The target is an HTH luxR-type domain-containing protein from Streptosporangiaceae.

Target sequence: MVDALRALFEALWARATPLRYPPGAVQVLRLASQGLCDETISRVLNLSVRTVRTRSAEAMSELGVQSRFQAGVEATRRGWL

Starting antibody Fv, numbered sequentially along each chain: VH: QVQLQQSGPELVRPGASVKMSCKASGYTFDEYNMHWVKQRPGQALEWIGMIEADSGSATLNQKFRGKATLNVDKSSNTAYMQLSSLTSEDSAVYYCARGGYGLAYWGQGTTLTVSS VL: DIQMTQSPASLSASVGETVTITCRASENVNKWLTWYQQKQGKSPQLLVYNANNLAEGVPSRFSGSGSGTQFSLKINSLQPEDFGGYFCQHYMRYPWTFGGGTKLEVK

Computed backbone of the complex, before any changes:
């Protein structure tokens, strides 16, 4: 049930946001919130390390936070994660 | 839609070199790594290596050091693999592949036949 | 290098049967494991990623399970289009390695 509700939420979120939130930034943030370092995220998502860092920065900017810890907390509060 | 279009089949003599290509479309080429995989009939697939499209930095399986060279051309969204000093053991189908999780998108394969 | 041991190497089954293919990793690969299907003469196609997530478009009769060193792919109620080759692969660290494959044939 929780997974189905999250999938529904993500679909509604994509439609409700005028500026589309990049799906790749959510992927990176989700893995980072699980404690994975950029190099492991790069291998798992098949992205260059530079791209991992760029998408992480995009997520933090959208969330209005300055650290990955804050990003994990704020993203969880907003239901992104 | 992600597409990887590989160059056509190659028939070469032992000792030669070959360069095959993988043209990418449907995504931002320099954000993802490109992987190369070898498949001989009746054998497990072998990971040859990967290249970061943005930096050109490659990581090779130790088994293919000195055999394979990976390159990218960002202006044409194309990855290249060169195989050198060819022997009959190099006869195989070679795939390029791009992942999301694992290797989600595969080219159609380039068949290499090394014949004396 | 992390070795992937896949079993069985070949398997005969009838349409409607349920089959299970297994892979063992020589070291912990967490959940960083994929399953692929490959039909004769075709490129591999992703079935399962992160051990138990179905790739987009894959029928729900496929399921993956496991973590660490032991993994399974289960196919419920086999359909005619399910016969072919199956491979596991880890992406825990480089070099990436594949299982030896399972040839699933109609009985």
């Amino acid at each position: 049930m929780v997974d189905a509700l999250r999938a529904l939420f993500e679909a509604l979120w994509a439609r409700a946001t005028p500026l589309r939130y990049p799906p790749g930034a959510v992927q990176v943030l989700r893995l980072a919130s699980q404690g994975l370092c950029d190099e492991t995220i790069s291998r798992v998502l098949n992205l260059s390390v530079r791209t991992v860092r760029t998408r992480s920065a995009e997520a933090m900017s959208e969330l209005g936070v300055q650290s990955r810890f804050q990003a994990g907390v704020e993203a969880t509060r907003r239901g992104w994660l | 839609q992600v597409q990887l279009q590989q160059s056509g089949p190659e028939l070469v003599r032992p000792g030669a070199s070959v360069k095959m290509s993988c043209k990418a479309s449907g995504y931002t080429f320099d954000e993802y790594n490109m992987h190369w995989v070898k498949q001989r009939p009746g054998q497990a697939l072998e990971w040859i290596g990967m290249i970061e499209a943005d930096s050109g930095s490659a990581t090779l399986n130790q088994k293919f050091r000195g055999k394979a060279t990976l390159n990218v051309d960002k202006s044409s969204n194309t990855a290249y693999m060169q195989l050198s000093s060819l022997t009959s053991e190099d006869s195989a189908v070679y795939y390029c592949a791009r992942g999301g999780y694992g290797l989600a998108y595969w080219g159609q394969g380039t068949t290499l036949t090394v014949s004396s | 290098d992390i070795q992937m041991t896949q079993s069985p190497a070949s398997l005969s089954a009838s349409v409607g049967e349920t089959v299970t293919i297994t892979c063992r990793a020589s070291e912990n690969v967490n959940k960083w494991l994929t399953w692929y299907q490959q039909k004769q003469g075709k490129s591999p196609q992703l079935l399962v990623y992160n051990a138990n997530n179905l790739a987009e478009g894959v029928p729900s009769r496929f399921s993956g399970s496991g973590s660490g060193t032991q993994f399974s792919l289960k196919i419920n109620s086999l359909q005619p289009e399910d016969f072919g080759g199956y491979f596991c692969q880890h992406y825990m660290r480089y070099p990436w390695t594949f299982g030896g494959g399972t040839k699933l044939e109609v009985k």

Every structure and outcome here is a computed prediction, and none has been measured in a laboratory.

The first variant combines heavy G99Y/G100E in CDR-H3 with light Y91F in CDR-L3. The starting design cannot be placed reliably on the target, so the original residues have no known partners. The variant ranks worse and also lacks a dependable pose. Replacing adjacent glycines may restrict the loop, but no contacts are available to test that idea.

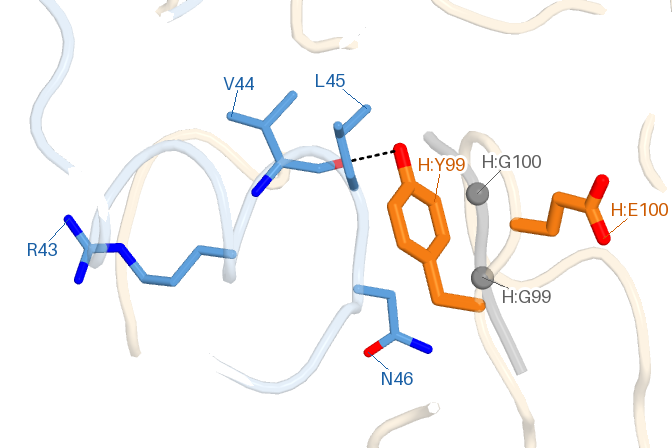
Heavy G99Y/G100E near target Arg43, Val44, Leu45 and Asn46, with old side chains in gray, new ones in orange and target residues in blue. Dashes in these pictures mark polar contacts in a single prediction; some don't hold up in repeat predictions, and the text doesn't count them.

Heavy Y32R/G99D with light Y91H places charged or polar side chains at sites in CDR-H1, CDR-H3 and CDR-L3, none with an established contact. Computed binding goes down relative to the start. The pose stays uncertain, and the loss cannot be assigned to one edit.

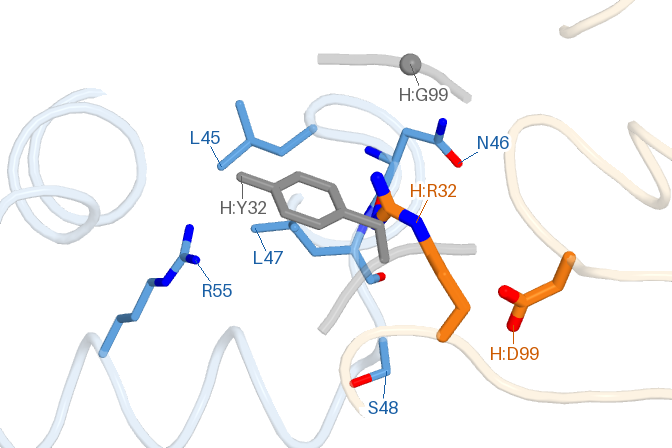
Heavy Y32R/G99D with target Leu45 to Ser48 and Arg55.

Heavy D30Q replaces a CDR-H1 aspartate of unknown contacts with a longer, neutral amide. Predicted affinity is essentially unchanged. Heavy Gln30 only grazes target Ser48 and Thr51, apparently too lightly to matter, and the edit is not kept.

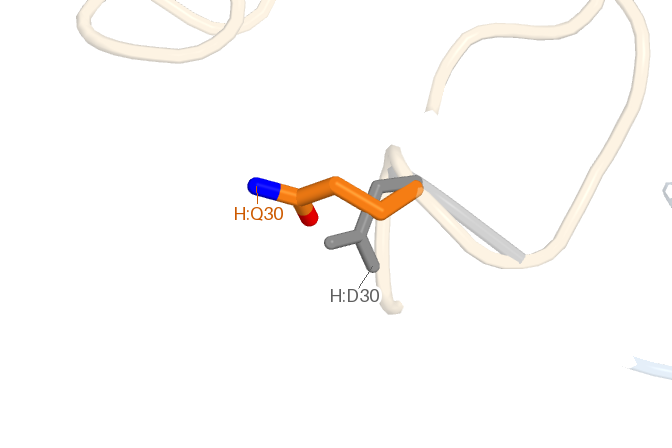
Heavy D30Q, with no target residue close enough to be drawn.

Heavy E31D/G100V/Y101K shortens an acid in CDR-H1 and puts a branched side chain and a positive charge in CDR-H3, all at sites without defined partners. Together the edits are predicted to diminish binding. No trustworthy pose emerges to explain why.

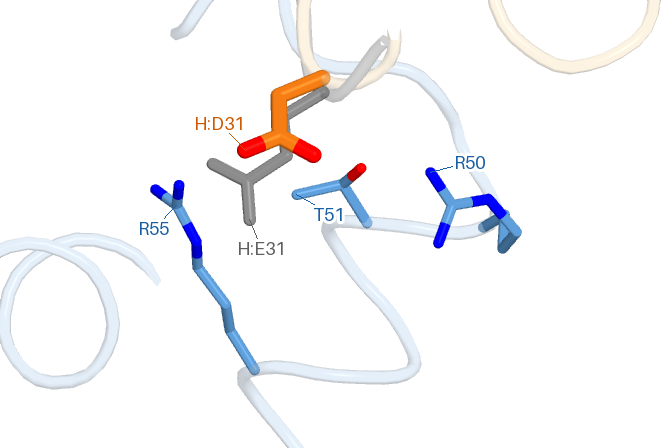
Heavy E31D with target Arg50, Thr51 and Arg55.

In heavy E31I/N33S/Y101F, an acid becomes hydrophobic, an amide becomes a small alcohol and a tyrosine loses its hydroxyl. None of the original residues has an assigned contact. This variant ranks worse than the start. Each edit reduces hydrogen-bonding capacity, though without a settled pose that is only a possible cause.

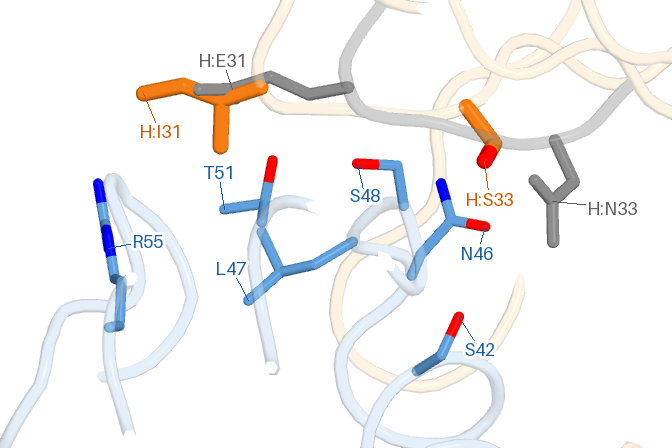
Heavy E31I/N33S with target Ser42, Asn46 to Ser48, Thr51 and Arg55.

Heavy D30Y/E31Y with light Y91I turns neighboring CDR-H1 acids into aromatics and removes a ring from CDR-L3, again at sites with no known partners. Predicted affinity falls. The added aromatic surface yields no reliable placement, and the lost negative charge may be a cost against this arginine-rich target.

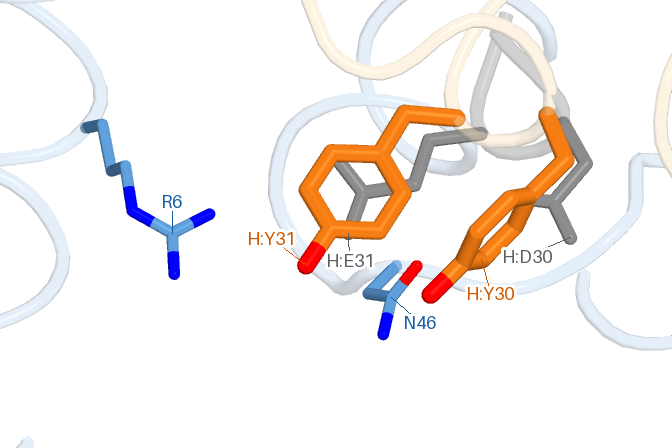
Heavy D30Y/E31Y with target Arg6 and Asn46, the old binder laid onto the new pose.

Light Y94I exchanges a CDR-L3 tyrosine, whose contacts are unresolved, for a branched aliphatic residue. The edit is predicted to diminish binding. The pose remains undefined, but because the edit stands alone, it suggests that the ring or its hydroxyl is useful here.

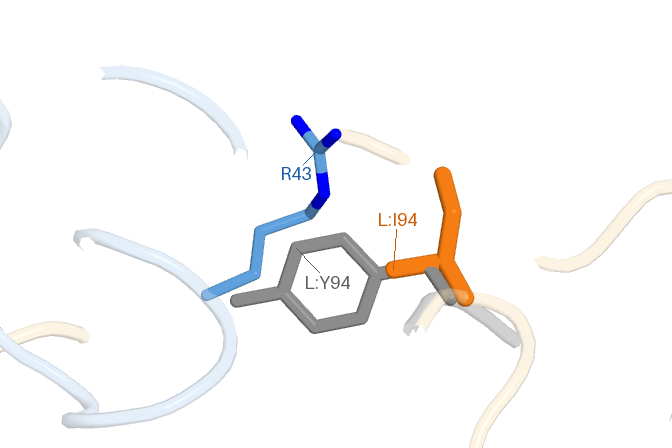
Light Y94I with target Arg43, the old binder laid onto the new pose.

Heavy E31N/E52Q/Y101S neutralizes acids in CDR-H1 and CDR-H2 and trims an aromatic from CDR-H3. What these residues touch in the starting design is unknown. Computed binding goes down, and the variant has no dependable pose that could separate the effects of charge and size.

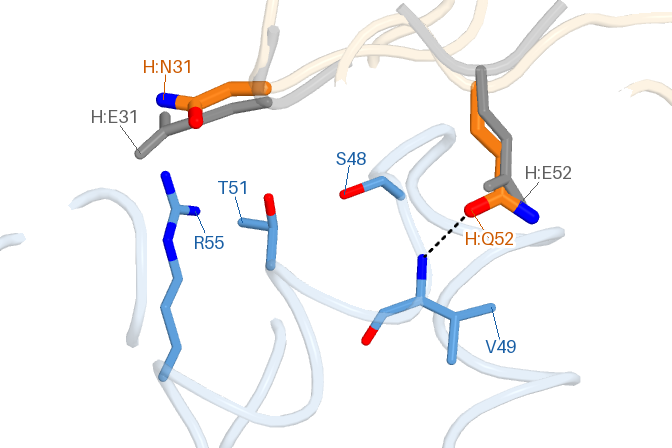
Heavy E31N/E52Q with target Ser48, Val49, Thr51 and Arg55.

Light Y91S keeps a hydroxyl but removes the ring from a residue with no assigned partner. It ranks worse than the start. Although the placement is still uncertain, this single edit indicates that a small polar side chain is a poor substitute for light Tyr91.

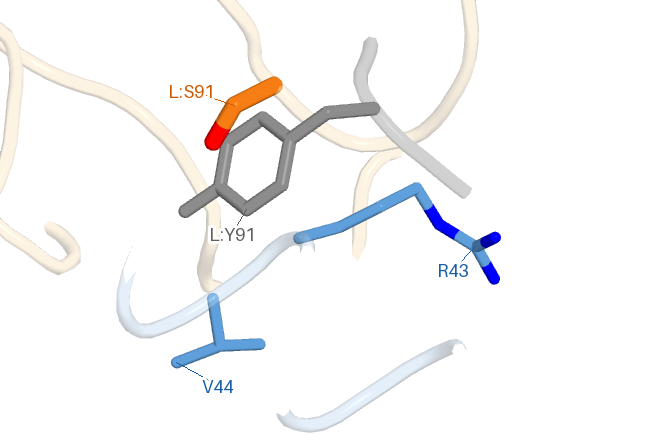
Light Y91S with target Arg43 and Val44.

Heavy E31D/Y32W/G102P shortens the CDR-H1 acid, enlarges the adjacent aromatic and stiffens CDR-H3, all where contacts are undefined. Predicted affinity falls, with no credible pose. Proline restricts the backbone and lacks an amide hydrogen, which could matter, but its effect is not isolated.

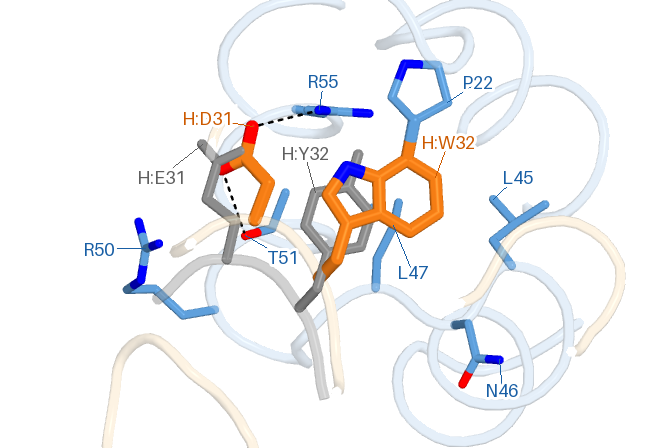
Heavy E31D/Y32W with target Pro22, Leu45 to Leu47, Arg50, Thr51 and Arg55.

Heavy E31R/D54E/G99A reverses a charge in CDR-H1, lengthens an acid in CDR-H2 and adds a methyl group in CDR-H3. The replaced residues have no established partners. The combination is predicted to diminish binding. Repulsion from target arginines is conceivable, though the pose is too uncertain to show it.

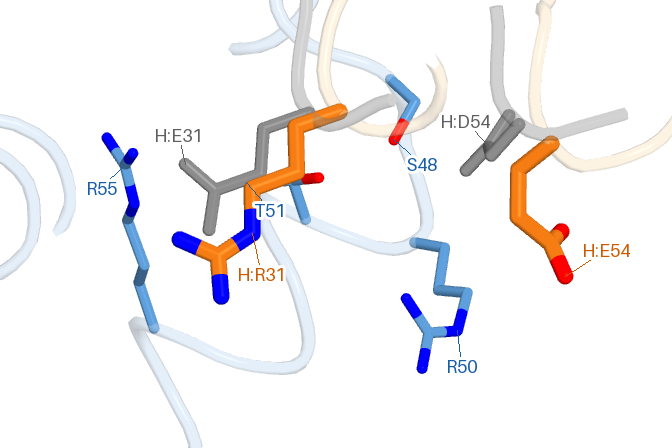
Heavy E31R/D54E with target Ser48, Arg50, Thr51 and Arg55.

Heavy Y32R now appears alone, replacing a tyrosine whose contacts are still unknown. It ranks about level with the start, gives no reliable pose and is not kept. The earlier loss with this edit therefore probably involves heavy G99D, light Y91H or the combination.

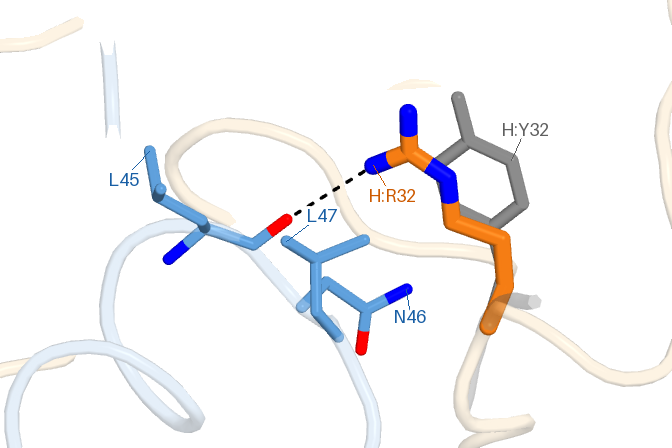
Heavy Y32R with target Leu45, Asn46 and Leu47, the old binder laid onto the new pose.

Light M92G removes the side chain of a CDR-L3 methionine that has no defined contact. Computed binding goes up, and this becomes the best design so far. The antibody now has an interpretable pose, in which the backbone of light Gly92 hydrogen-bonds to target Arg43. Less bulk or greater flexibility may let the loop approach that arginine.

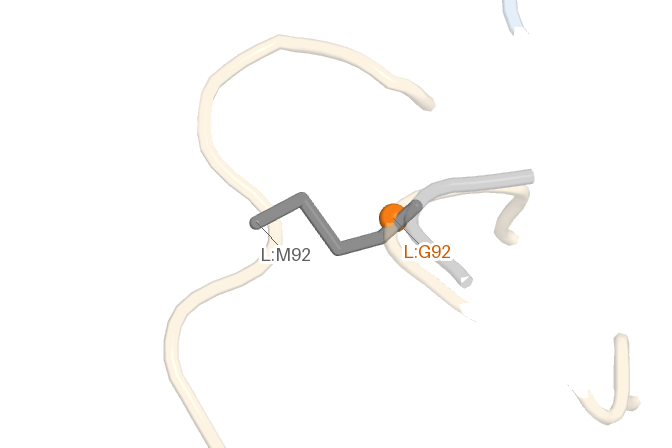
Light M92G, with no target residue close enough to be drawn.

On that background, heavy G99T/G100Q is combined with light W96E. Beforehand, heavy Gly99 brushes target Leu45 and Asn46, heavy Gly100 hydrogen-bonds to target Asn46 through its backbone, and light Trp96 lightly touches target Arg43 and Asn46. Predicted affinity rises, and all three edits are carried forward.

The backbone of heavy Thr99 now bonds to target Asn46, while heavy Gln100 skims target Arg43 to Asn46 and light Glu96 only grazes target Arg43. Heavy Gly102 loses its backbone bond to target Asn46, but heavy Asn33 gains a backbone bond to that residue and a side-chain bond to the backbone of target Ser48. The benefit plausibly comes from this reorganization around target Asn46, and no single edit can be credited.

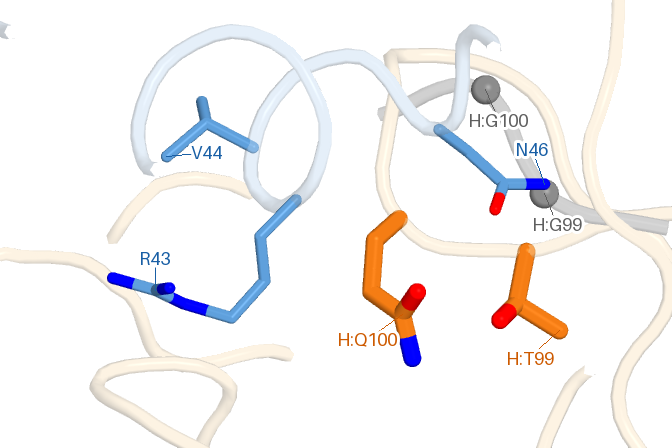
Heavy G99T/G100Q with target Arg43, Val44 and Asn46, the old binder laid onto the new pose.

Heavy T99G/Q100G with light Y91W restores the glycines and enlarges a CDR-L3 aromatic. In the best design so far, heavy Thr99 bonds to target Asn46 and heavy Gln100 lies loosely along target Arg43 to Asn46. Light Tyr91 rests against target Val44 and hydrogen-bonds through its backbone to target Arg43. The variant ranks far worse and no longer has a reliable pose. Tryptophan may fit poorly beside target Val44, or the glycines may loosen CDR-H3, and these explanations cannot be separated.

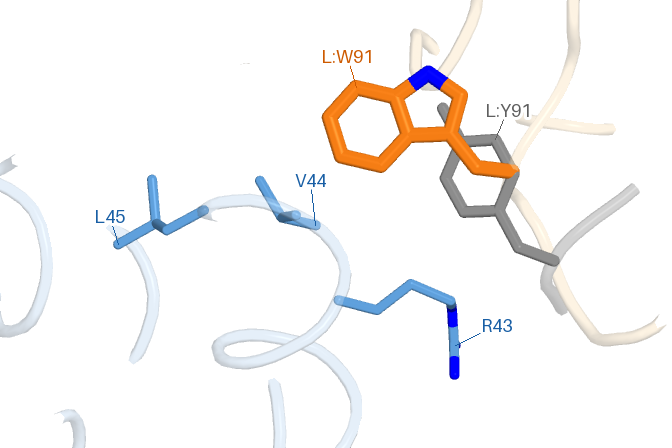
Light Y91W with target Arg43, Val44 and Leu45.

Heavy E52D shortens by one methylene a CDR-H2 acid that lies against target Ser48. The edit is predicted to boost binding and joins the best design so far. Heavy Asp52 keeps that contact and adds a hydrogen bond to the backbone of target Val49, at the start of a helix, where exposed backbone amides often suit a carboxylate.

Nearby, the backbone of heavy Asp30 gains a bond to target Ser48, and heavy Asn33 gains bonds to the side chain and backbone of target Ser42. Heavy Asp54 loses its bond to target Ser48, and heavy Asn33 releases that residue's backbone. With the charge unchanged, the shorter reach probably gives a better fit.

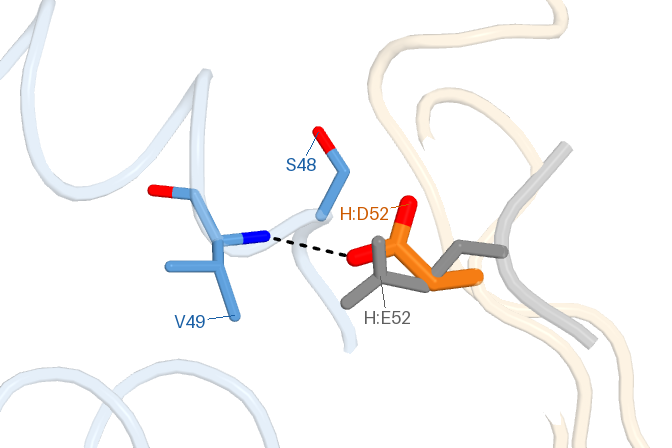
Heavy E52D with target Ser48 and Val49.

Heavy R98T replaces an arginine at the base of CDR-H3 that makes only glancing contact with target Asn46. Computed binding holds roughly steady, and the edit is not kept. The pose shifts, yet heavy Thr98 is just as marginal to target Asn46, suggesting that neither side chain contributes much directly.

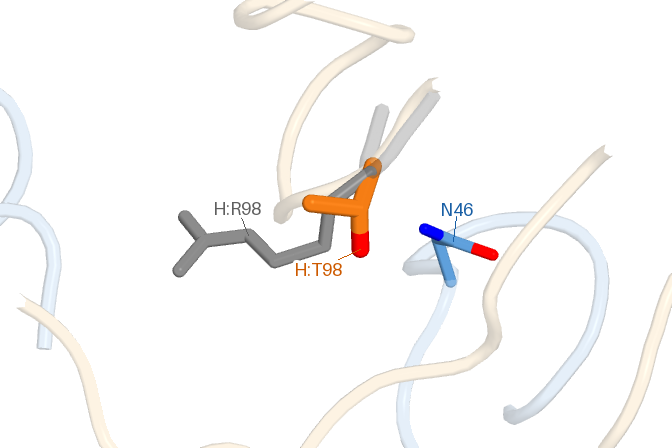
Heavy R98T with target Asn46, the old binder laid onto the new pose.

Heavy N33S shortens a CDR-H1 residue whose side chain hydrogen-bonds to the hydroxyl of target Ser42 and the backbones of target Ser42 and Leu47. Heavy Asn33 also sits against target Asn46 and bonds to it through its own backbone. Predicted affinity falls sharply. Heavy Ser33 preserves the interactions with target Asn46 but loses those with target Ser42 and Leu47. Serine probably lacks the reach, and the separate donor and acceptor groups, that let the amide bridge them.

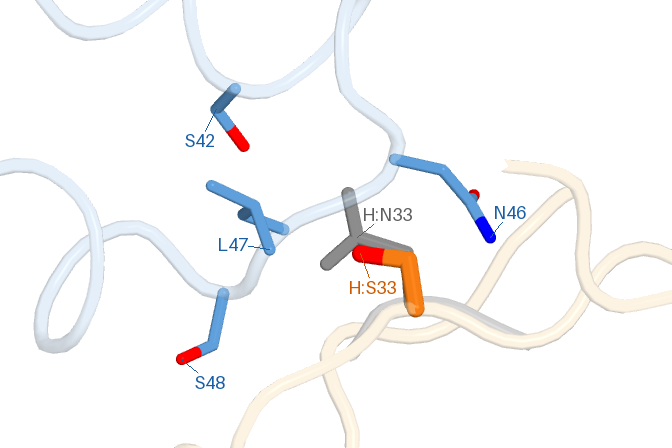
Heavy N33S with target Ser42, Asn46, Leu47 and Ser48.

The best design overall carries heavy E52D/G99T/G100Q and light M92G/W96E. It ranks far better than the start, and its predicted interface is moderately confident.

Final sequence: VH: QVQLQQSGPELVRPGASVKMSCKASGYTFDEYNMHWVKQRPGQALEWIGMIDADSGSATLNQKFRGKATLNVDKSSNTAYMQLSSLTSEDSAVYYCARTQYGLAYWGQGTTLTVSS VL: DIQMTQSPASLSASVGETVTITCRASENVNKWLTWYQQKQGKSPQLLVYNANNLAEGVPSRFSGSGSGTQFSLKINSLQPEDFGGYFCQHYGRYPETFGGGTKLEVK

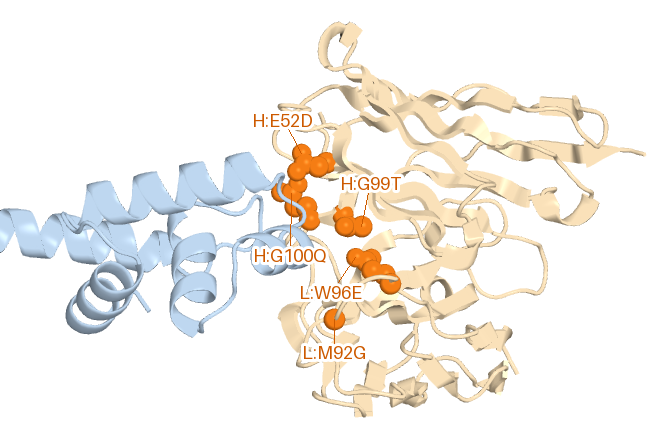
The final complex, with the target in pale blue, the binder in pale orange and side chains that differ from the start as orange spheres.

The predictions favor a binder that surrounds the target loop from Asn46 to Ser48 and the helix ends on either side with closely fitted hydrogen bonds. Target Asn46 is central, engaging heavy His35 and the backbones of heavy Asn33 and Thr99. The clearest side-chain preferences are asparagine at heavy 33, bridging target Ser42 and Leu47, and the shorter acid, aspartate, at heavy 52, reaching the backbone of target Val49. The backbones of heavy Asp30 and Glu31 hold target Ser48, and heavy Glu31 forms a salt bridge with target Arg55. An acid looks suitable there, although that position is never edited alone.

Around target Arg43 and Val44, the predictions favor glycine at light 92 and tyrosines at light 91 and 94. The backbones of light Tyr91 and Gly92 bond to target Arg43, light Tyr94 lies against it, and light Tyr91 and Trp32 cover target Val44. Further packing comes from heavy Tyr101 against target Pro23, Gln27 and Leu45, heavy Tyr32 against target Leu47, heavy Asp54 against target Arg50, and heavy Leu103 and light Glu56 against target Tyr21. The separate value of these further contacts is not established. Heavy Thr99, heavy Gln100 and light Glu96 are supported only as a set.

The predictions argue against serine at heavy 33 or light 91, isoleucine at light 94 and a return to methionine at light 92. They also strongly disfavor restoring the glycines at heavy 99 and 100 together with tryptophan at light 91.